# Tuning a minibinder against corrinoid adenosyltransferase

Target, corrinoid adenosyltransferase: MSKVYTKTGDKGTTGLLTGERVKKTSARVEAYGSIDEINSALGLARASCTSLKAREAIFKLQKLLMLFMADLASNGIKQYYVTADHVADLEQMIDEFDASLPPLTGFIVPGETPGAAALDLARTVTRRAERQTLRFKEQEAETPVNEQLLICINRLSDLCFVLARFETENSK

Starting binder, 63 residues: DNEEFIEIMVDILLRALKEQGINVSREKLKKAVKEFIKNSRSPSPTSVFRRIIDDGDFLDKFR

Predicted starting complex, target first:
Amino acid sequence: MSKVYTKTGDKGTTGLLTGERVKKTSARVEAYGSIDEINSALGLARASCTSLKAREAIFKLQKLLMLFMADLASNGIKQYYVTADHVADLEQMIDEFDASLPPLTGFIVPGETPGAAALDLARTVTRRAERQTLRFKEQEAETPVNEQLLICINRLSDLCFVLARFETENSK
Amino acid sequence: DNEEFIEIMVDILLRALKEQGINVSREKLKKAVKEFIKNSRSPSPTSVFRRIIDDGDFLDKFR
């Protein structure tokens, strides 16, 4: 018998992937909850974008977010899920999309297309998730946070910016 | 589509269980994940993953 809800979360604690239970109000849980929110924003963007390349890029990012969550939900693991190769992948994606864009001639006001608007929302949601992850690092200083993950979150907001421009230019 | 996210989720869960000294067949874990998704109203992979972690009951079946 399946139910939409479970009762184990009602006690104000949640599990980690590594087996510990922590308070739902902890900085760690706030950080990985904000990663879940990035995925929702990217889901809206993928549904709203018309260019195939933008939709495919967003889908790849949604797969990567699974690894972001795994890192944040893990304590004391020997190898992180997010690696320098993932940083390199994001940087390559940024460079490839950026290379296809004309130079900026002024600032951009979000809202040119539904997809671009949603990608700009995803950009700002990602920047908030970065702050929450940094807050976790600062508040739980004895708990290491994967530096490659922090770099990836930073690059992800840059990629959302470039994808929004790409969608504006290639949306027809 | 869903299969790619299921494979990623299973990879993560298998590794996490193995690091806790628990060896579960990939096939058995994947089947359990698919049943959890089937019985869940959660629309996204990260939301399903979060619920698997948060709930604890799913992983406790293997511990």
């Amino acid at each position: 018998m399946s139910k939409v809800y479970t009762k184990t979360g009602d006690k104000g604690t949640t599990g980690l992937l590594t087996g510990e239970r922590v308070k739902k109000t902890s900085a760690r849980v706030e950080a990985y909850g904000s990663i879940d929110e990035i995925n929702s924003a990217l889901g809206l963007a993928r549904a709203s974008c018309t260019s195939l390349k933008a939709r495919e890029a967003i889908f790849k990012l949604q797969k990567l977010l699974m690894l972001f969550m795994a890192d944040l939900a893990s304590n004391g693991i020997k190898q992180y899920y997010v690696t320098a190769d993932h940083v390199a992948d994001l940087e390559q994606m940024i460079d490839e999309f950026d290379a296809s864009l004309p130079p900026l001639t002024g600032f951009i006001v979000p809202g040119e297309t539904p997809g671009a608007a949603a990608l700009d929302l995803a950009r700002t949601v990602t920047r908030r998730a970065e702050r929450q992850t940094l807050r976790f690092k600062e508040q739980e200083a004895e708990t290491p946070v994967n530096e490659q993950l922090l770099i990836c979150i930073n690059r992800l907001s840059d990629l959302c910016f470039v994808l929004a421009r790409f969608e504006t230019e290639n949306s027809k | 589509d869903n299969e790619e996210f299921i494979e990623i989720m299973v990879d993560i869960l298998l590794r996490a269980l193995k690091e806790q000294g628990i060896n579960v067949s990939r096939e058995k874990l994947k089947k359990a994940v698919k049943e959890f998704i089937k019985n869940s109203r959660s629309p996204s992979p990260t939301s399903v993953f979060r619920r698997i972690i948060d709930d604890g009951d799913f992983l406790d079946k293997f511990r």

The site centred on a hydrophobic stretch of target helix carrying Leu65, Met66, Leu67, Met69, Ala70 and Ala73. Around it lay the target's Leu17 strand, its Tyr81 loop, its N-terminal tail and a more polar helix bearing Tyr32, Asp36 and Asn39. The binder's helix 1 ran from target Phe59 toward Leu17 and Tyr81, while its helix 3 covered target Met69 and Asp36.

All structures and binding effects here were computed rather than measured, so treat them as plausible guesses.

## Helix 3 and the surface around target Met69

The first mutant changed phenylalanine 49 to leucine, arginine 50 to lysine, isoleucine 53 to leucine and arginine 63 to leucine. It ranked about level with the start and was not kept. Binder Phe49 had reached target Leu17, Met66, Met69 and Ala70, whereas leucine reached only Met69, and Lys50 lost the salt bridge to target Asp36. Binder Leu53 may have compensated by meeting target Tyr32 and forming a backbone hydrogen bond with Gly15.

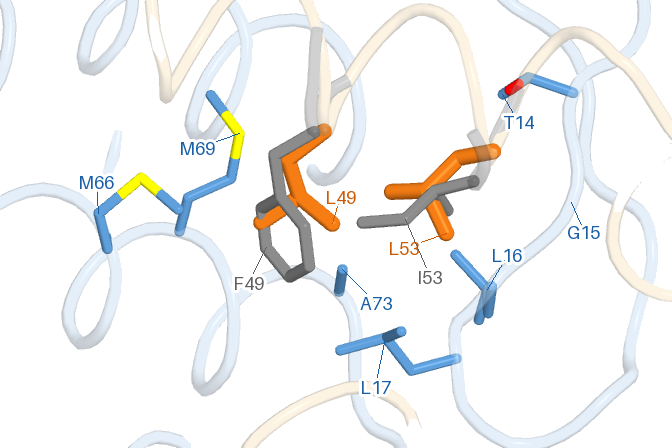
Isoleucine 53 to leucine and phenylalanine 49 to leucine, with old side chains gray, new ones orange, and target residues including Gly15, Leu17 and Met69 blue. Dashes in these pictures mark polar contacts in a single prediction; the text goes by what most predictions agree on, which may be fewer bonds.

With isoleucine 12 to phenylalanine, asparagine 39 to glutamate, isoleucine 53 to leucine and aspartate 55 to serine, predicted affinity fell. The ring at binder position 12 traded target Met66 and Leu67 for Ala73 and Ser74, suggesting it could not sit where isoleucine had. Binder Ser55 also gave up the aspartate's contacts with target Thr6 and Thr8.

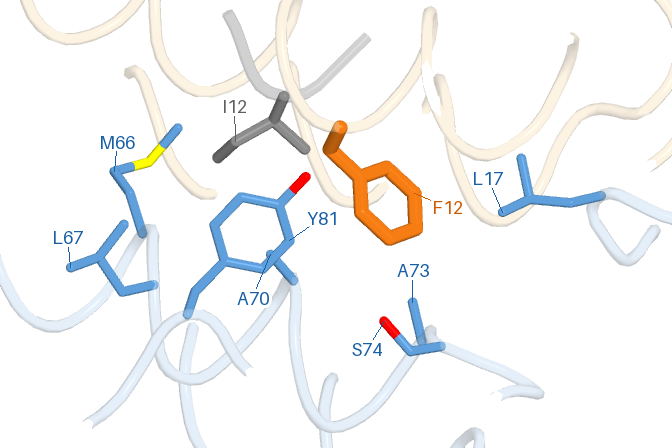
Isoleucine 12 to phenylalanine, among target Met66, Leu67, Ala73, Ser74 and Tyr81.

Arginine 15 to lysine plus threonine 46 to methionine scored above the start and became the best design so far. Binder Lys15 met target Gln79 and Tyr81 just as arginine had. Met46 gave up threonine's hydrogen bonds to target Asp36 and Asn39, but lay against Met66 as well as Leu65 and Met69. A long, flexible, nonpolar side chain plausibly suited that greasy surface, although neither mutation was tested alone.

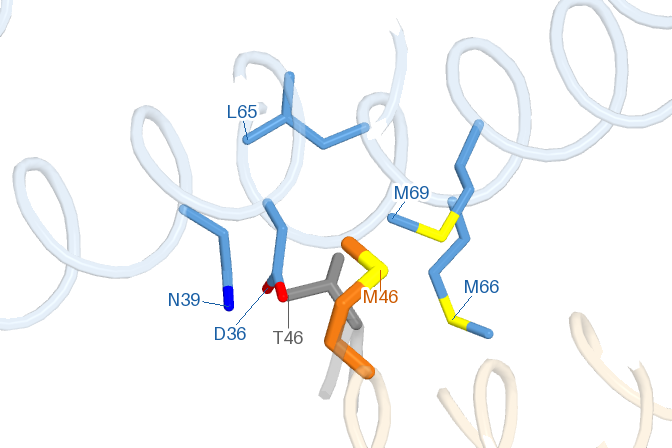
Threonine 46 to methionine, with target Asp36, Asn39, Leu65, Met66 and Met69.

## Helix 1 and the target's Leu17 strand

The next mutant combined glutamate 4 to proline, phenylalanine 5 to leucine, isoleucine 12 to threonine and arginine 51 to leucine, and computed binding went down. The binder lost its salt bridge to target Lys63 and its hydrogen bond to the Lys3 backbone. Its smaller, more polar Thr12 retained target Tyr81 but no longer covered Met66, Leu67 or Ala70.

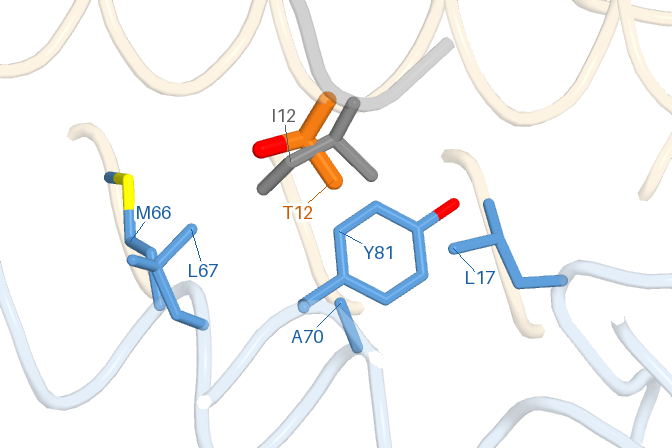
Isoleucine 12 to threonine, facing target Met66, Leu67, Ala70 and Tyr81.

Glutamate 4 to glycine, isoleucine 12 to phenylalanine, arginine 51 to tyrosine and arginine 63 to methionine together ranked far worse. The binder could not be placed reliably, so its new contacts were unknown. The replaced residues had paired with target Lys63, filled the space by Ala70 and hydrogen-bonded to the backbone at Lys3 and Leu17.

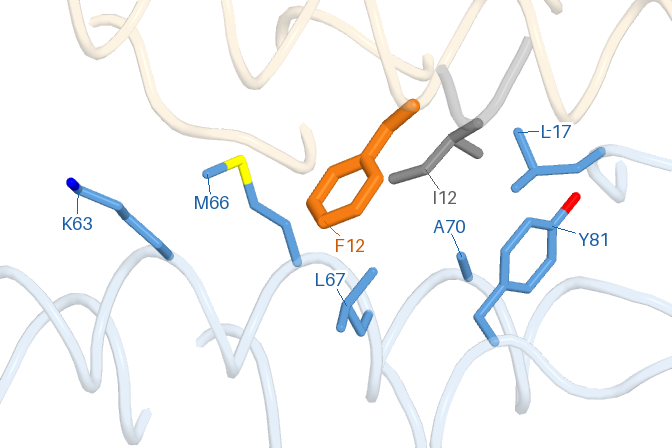
Isoleucine 12 to phenylalanine, with target Lys63, Met66, Ala70 and Tyr81.

Changing aspartate 1 to glutamine and leucine 13 to arginine made predicted affinity fall steeply. Neither position did more than graze the target, so the contacts explained little. Binder Leu13 may have supported the binder's own core, where a charge would be costly.

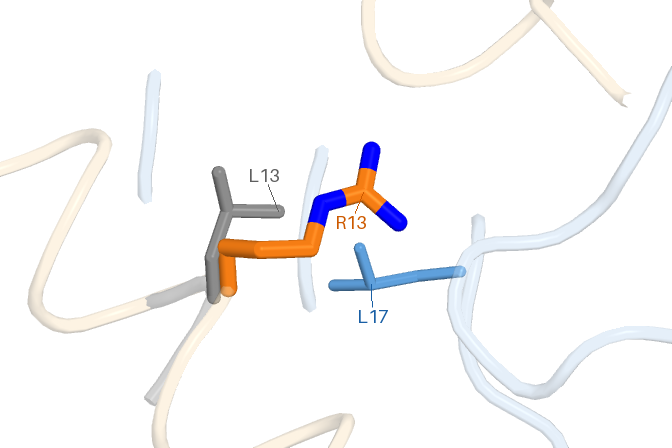
Leucine 13 to arginine, near target Leu17.

A mutant carrying leucine 13 to glycine, glutamate 19 to lysine, phenylalanine 36 to tyrosine and leucine 59 to methionine scored far below the best design so far. The interface changed little, and binder Lys19 still rested on target Ile77. Damage to the fold was again a possibility, since glycine removes hydrophobic bulk and tends to destabilize helices.

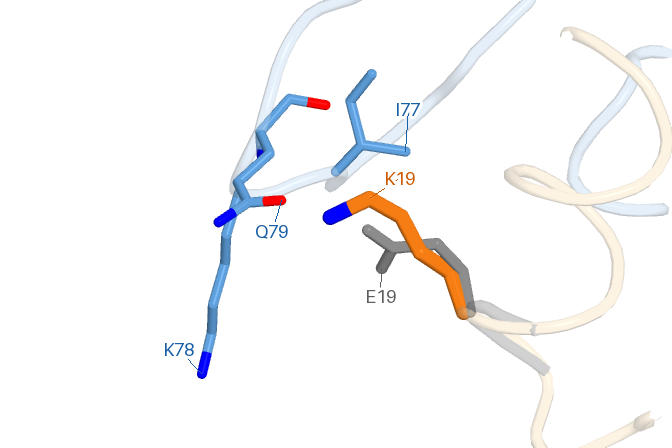
Glutamate 19 to lysine, beside target Ile77, Lys78 and Gln79.

Next came glutamate 19 to histidine, glutamine 20 to arginine, serine 44 to asparagine and aspartate 54 to glutamate. Predicted affinity rose, and all four joined Lys15 and Met46 in the best design so far. Binder Glu54, a carbon longer than aspartate, lay against target Tyr32 and hydrogen-bonded to it, while its backbone bonded to Gly15 in place of Arg21. Binder His19 added contact with target Thr18, and Arg20 preserved the bond to the target's Leu17 backbone. The extra reach at 54 was an appealing explanation, but the credit could not be divided.

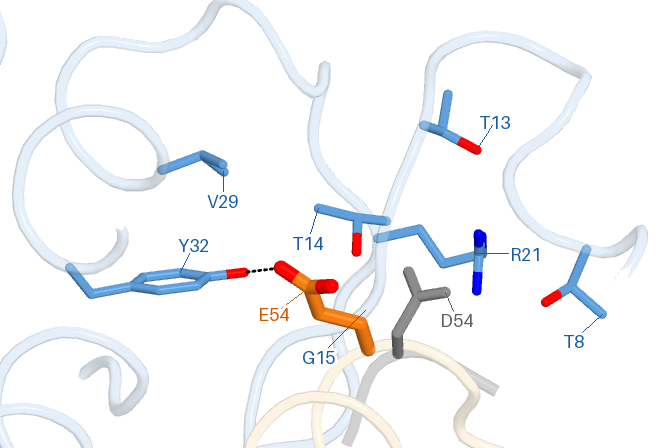
Aspartate 54 to glutamate, with target Thr14, Gly15, Arg21 and Tyr32.

## Between target Leu17, Met66 and Tyr81

Isoleucine 12 to valine, arginine 41 to valine, arginine 50 to glutamine and glutamate 54 to arginine sent computed binding sharply down. The shorter Val12 no longer reached target Met66 or Leu67. Binder Gln50 offered target Asp36 a hydrogen bond instead of a salt bridge, and Arg54 lost the contacts with target Thr14, Gly15 and Tyr32. Nonpolar and polar losses probably added up.

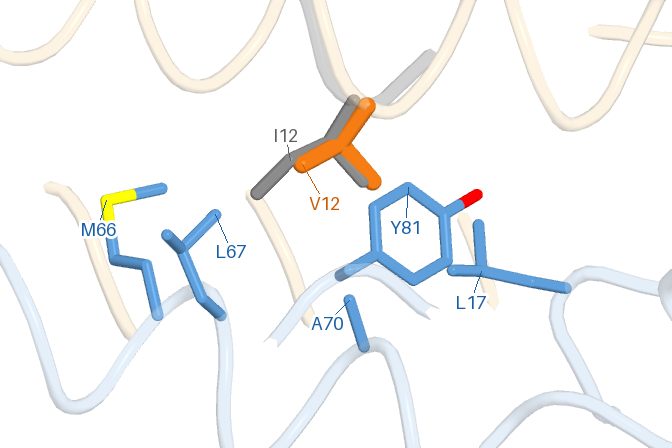
Isoleucine 12 to valine, with target Leu17, Met66, Leu67 and Tyr81.

Pairing isoleucine 12 to leucine with isoleucine 53 to valine decreased predicted affinity. Binder Leu12 kept the same partners, whereas Val53 held target Leu16 and Leu17 but fell short of Met69 and Ala73. That suggested position 53 needed enough length to span strand and helix, though leucine's different shape at 12 may also have mattered.

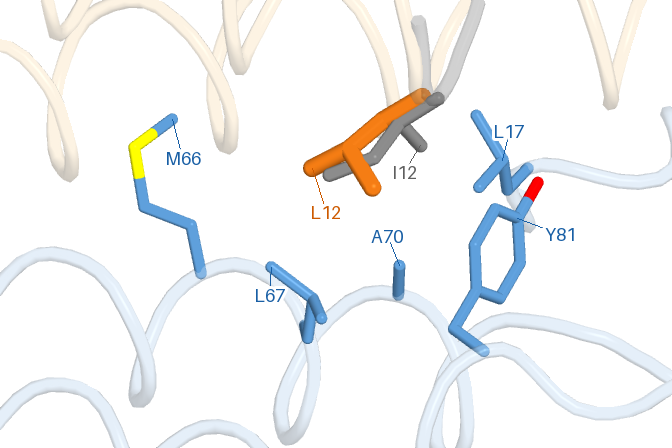
Isoleucine 12 to leucine, against target Met66, Leu67, Ala70 and Tyr81.

The mutant with arginine 20 to asparagine and aspartate 57 to alanine ranked worse. Binder Asn20 hydrogen-bonded to the target backbone at Thr18 rather than Leu17, and position 57 had no lasting contact in either form. So small a shift did not clearly account for the result.

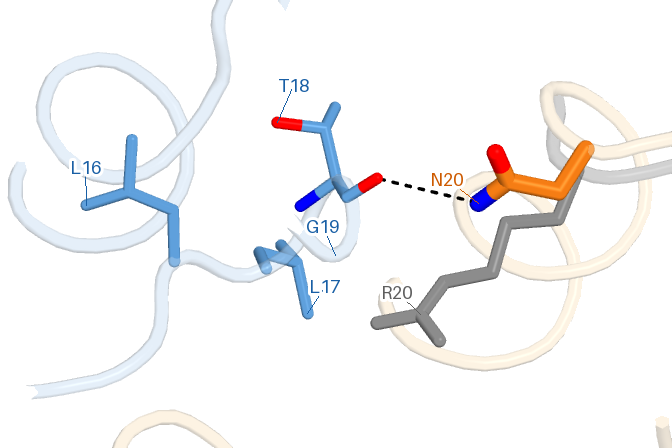
Arginine 20 to asparagine, alongside target Leu16, Leu17, Thr18 and Gly19.

After glutamate 4 to aspartate, isoleucine 8 to leucine, isoleucine 12 to glutamine and arginine 41 to tyrosine, predicted affinity fell. All the old partners remained, including target Lys63 in its salt bridge. However, binder Gln12 now put a polar amide against target Met66, Leu67 and Ala70. Burying an amide costs favorable interactions with water, which may be why similar contacts were worth less.

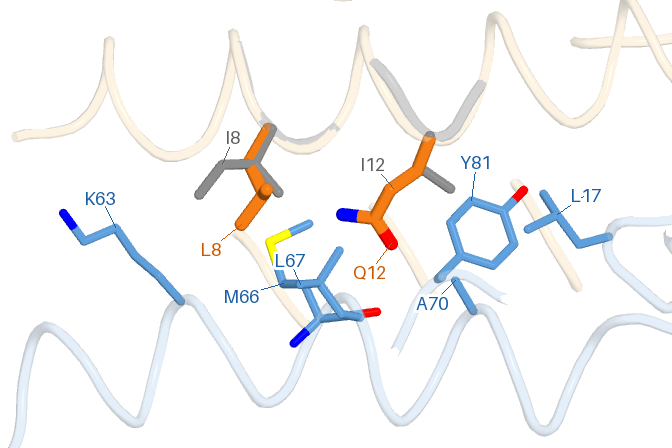
Isoleucine 12 to glutamine and isoleucine 8 to leucine, with target Lys63, Met66, Leu67 and Tyr81.

Phenylalanine 5 to alanine, isoleucine 12 to valine, arginine 51 to leucine and aspartate 57 to arginine scored below the best design so far. Binder Phe5 had spread over target Phe59, Gln62, Lys63 and Met66, a surface alanine hardly reached. Val12 again missed target Met66 and Leu67, and Leu51 could not hydrogen-bond to the target's Lys3 backbone. Thinner packing along helix 1 was a likely contributor.

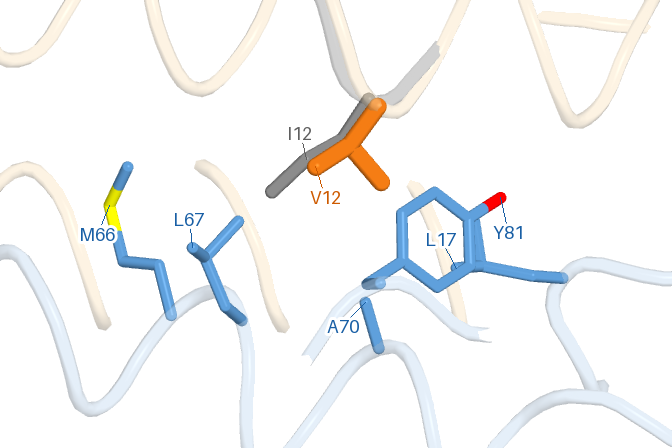
Isoleucine 12 to valine, near target Met66, Leu67, Ala70 and Tyr81.

## The target's N-terminal tail and the helix 3 face

Aspartate 1 to serine with serine 40 to threonine left computed binding essentially unchanged, and neither was carried forward. These binder positions only brushed target Phe59 and Ser2, respectively, before and after. A backbone hydrogen bond between binder Asn39 and target Ser2 brought no evident benefit.

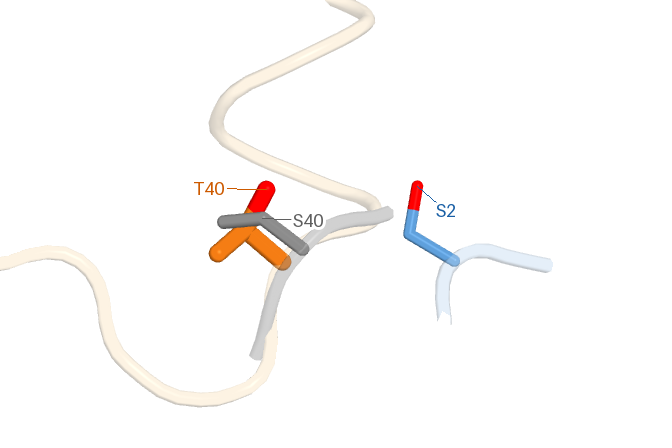
Serine 40 to threonine, next to target Ser2.

Combining methionine 9 to leucine with arginine 51 to phenylalanine lowered predicted affinity. Binder Leu9 still met target Met66, and Phe51 stayed on target Thr6 but lost the bond to the Lys3 backbone. Elsewhere, binder Phe49 slipped off target Met66 and binder Ile53 off target Met69 and Ala73, hinting that helix 3 had settled differently.

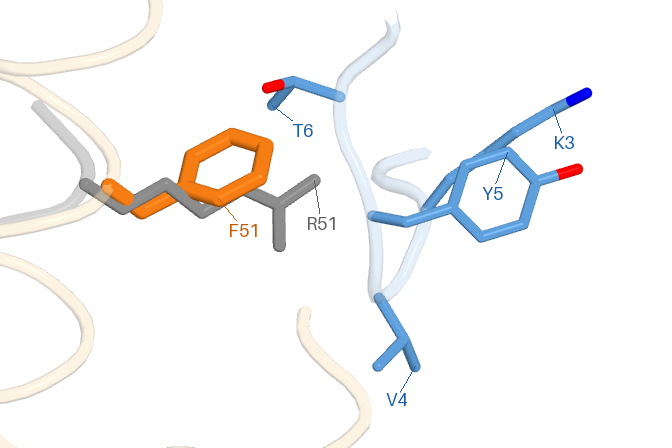
Arginine 51 to phenylalanine, beside target Lys3, Val4, Tyr5 and Thr6.

Arginine 20 to glutamine and methionine 46 to leucine gave a mutant that ranked far worse. Binder Gln20 kept the bond to the target's Leu17 backbone, though neighboring His19 lost target Thr18. Leu46 retained target Asn39, Leu65, Met66 and Met69 but not Asp36. These differences were modest for so large a drop. Branched leucine may have fitted less well than flexible methionine, but the mutation at 20 could not be excluded.

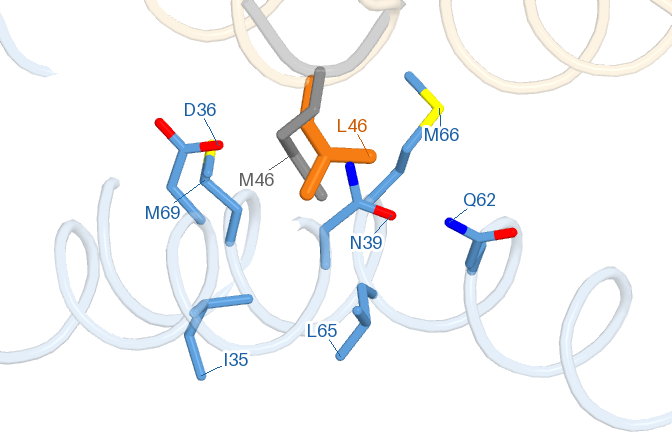
Methionine 46 to leucine, among target Asp36, Asn39, Leu65, Met66 and Met69.

With arginine 20 to phenylalanine and isoleucine 53 to alanine, computed binding went down a long way. Binder Phe20 lay on target Thr18 and Gly19, but its ring had no donor for the Leu17 backbone. Ala53 touched only target Leu17, abandoning Leu16, Met69 and Ala73, and binder Glu54 lost its hydrogen bond to target Tyr32. As with valine, shortening position 53 probably left a gap.

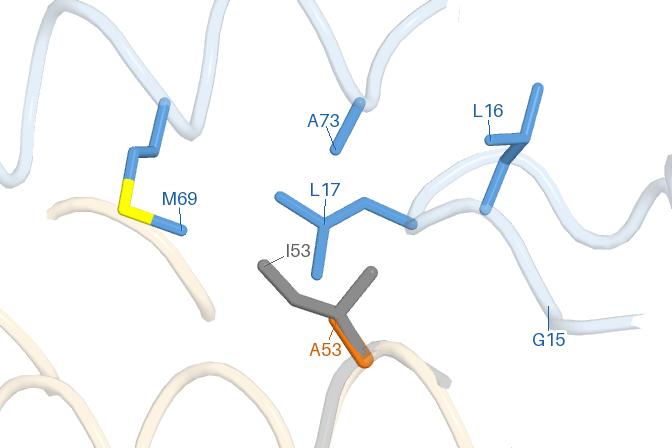
Isoleucine 53 to alanine, with target Leu16, Leu17, Met69 and Ala73.

Changing aspartate 1 to serine and asparagine 39 to lysine made no appreciable difference to predicted affinity, so the best design so far stood. Binder Lys39 picked up target Met1 and kept a backbone bond with Ser2, while position 1 stayed marginal. Contact with a presumably mobile chain end may have been worth little.

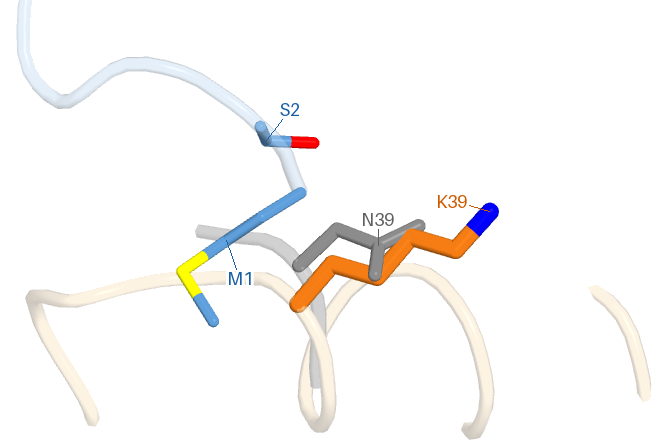
Binder asparagine 39 to lysine, beside target Met1 and Ser2.

## The whole interface

The best design overall: DNEEFIEIMVDILLKALKHRGINVSREKLKKAVKEFIKNSRSPNPMSVFRRIIEDGDFLDKFR

It carried Lys15, His19, Arg20, Asn44, Met46 and Glu54, ranked far better than the start, and had a confidently predicted interface.

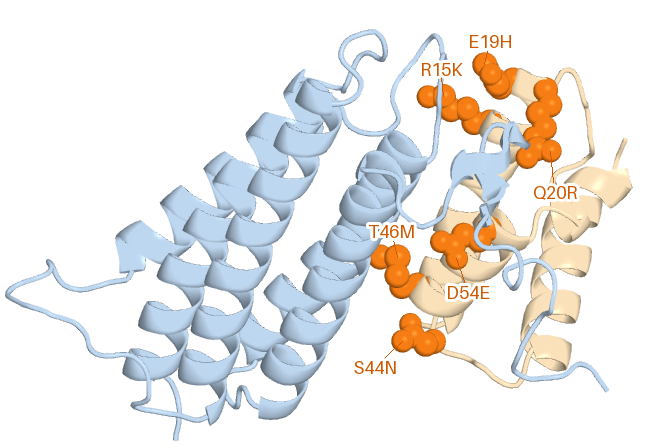
The final complex, with the target pale blue, the binder pale orange and side chains that differ from the start as orange spheres.

Because every mutant combined mutations, the preferences at single positions remained inferences. The predictions favored continuous hydrophobic cover of the target helix from Phe59 to Ala73. On binder helix 1, that meant an aromatic Phe5, nonpolar Ile8 and Met9, and isoleucine at 12, where every replacement, whether smaller, larger, polar or merely reshaped, appeared in a lower-ranked mutant. On helix 3, it meant flexible methionine at 46, hydrophobic Phe49 and an aliphatic side chain at 53 long enough to bridge target Leu17 and Ala73. Leucines at 49 and 53 were tolerated in one combination.

Around that core, the predictions favored an acid at binder position 4 for target Lys63, arginine at 50 for target Asp36, and glutamate at 54 for target Tyr32. Long hydrogen-bond donors at 15, 20 and 51 suited exposed target backbone, with binder His19 resting between target Thr18 and Ile77. The changes to avoid were shrinking positions 5, 12 or 53, burying a polar group at 12, putting a nonpolar or aromatic residue at 51, and replacing binder Leu13 with arginine or glycine, even though that leucine scarcely met the target.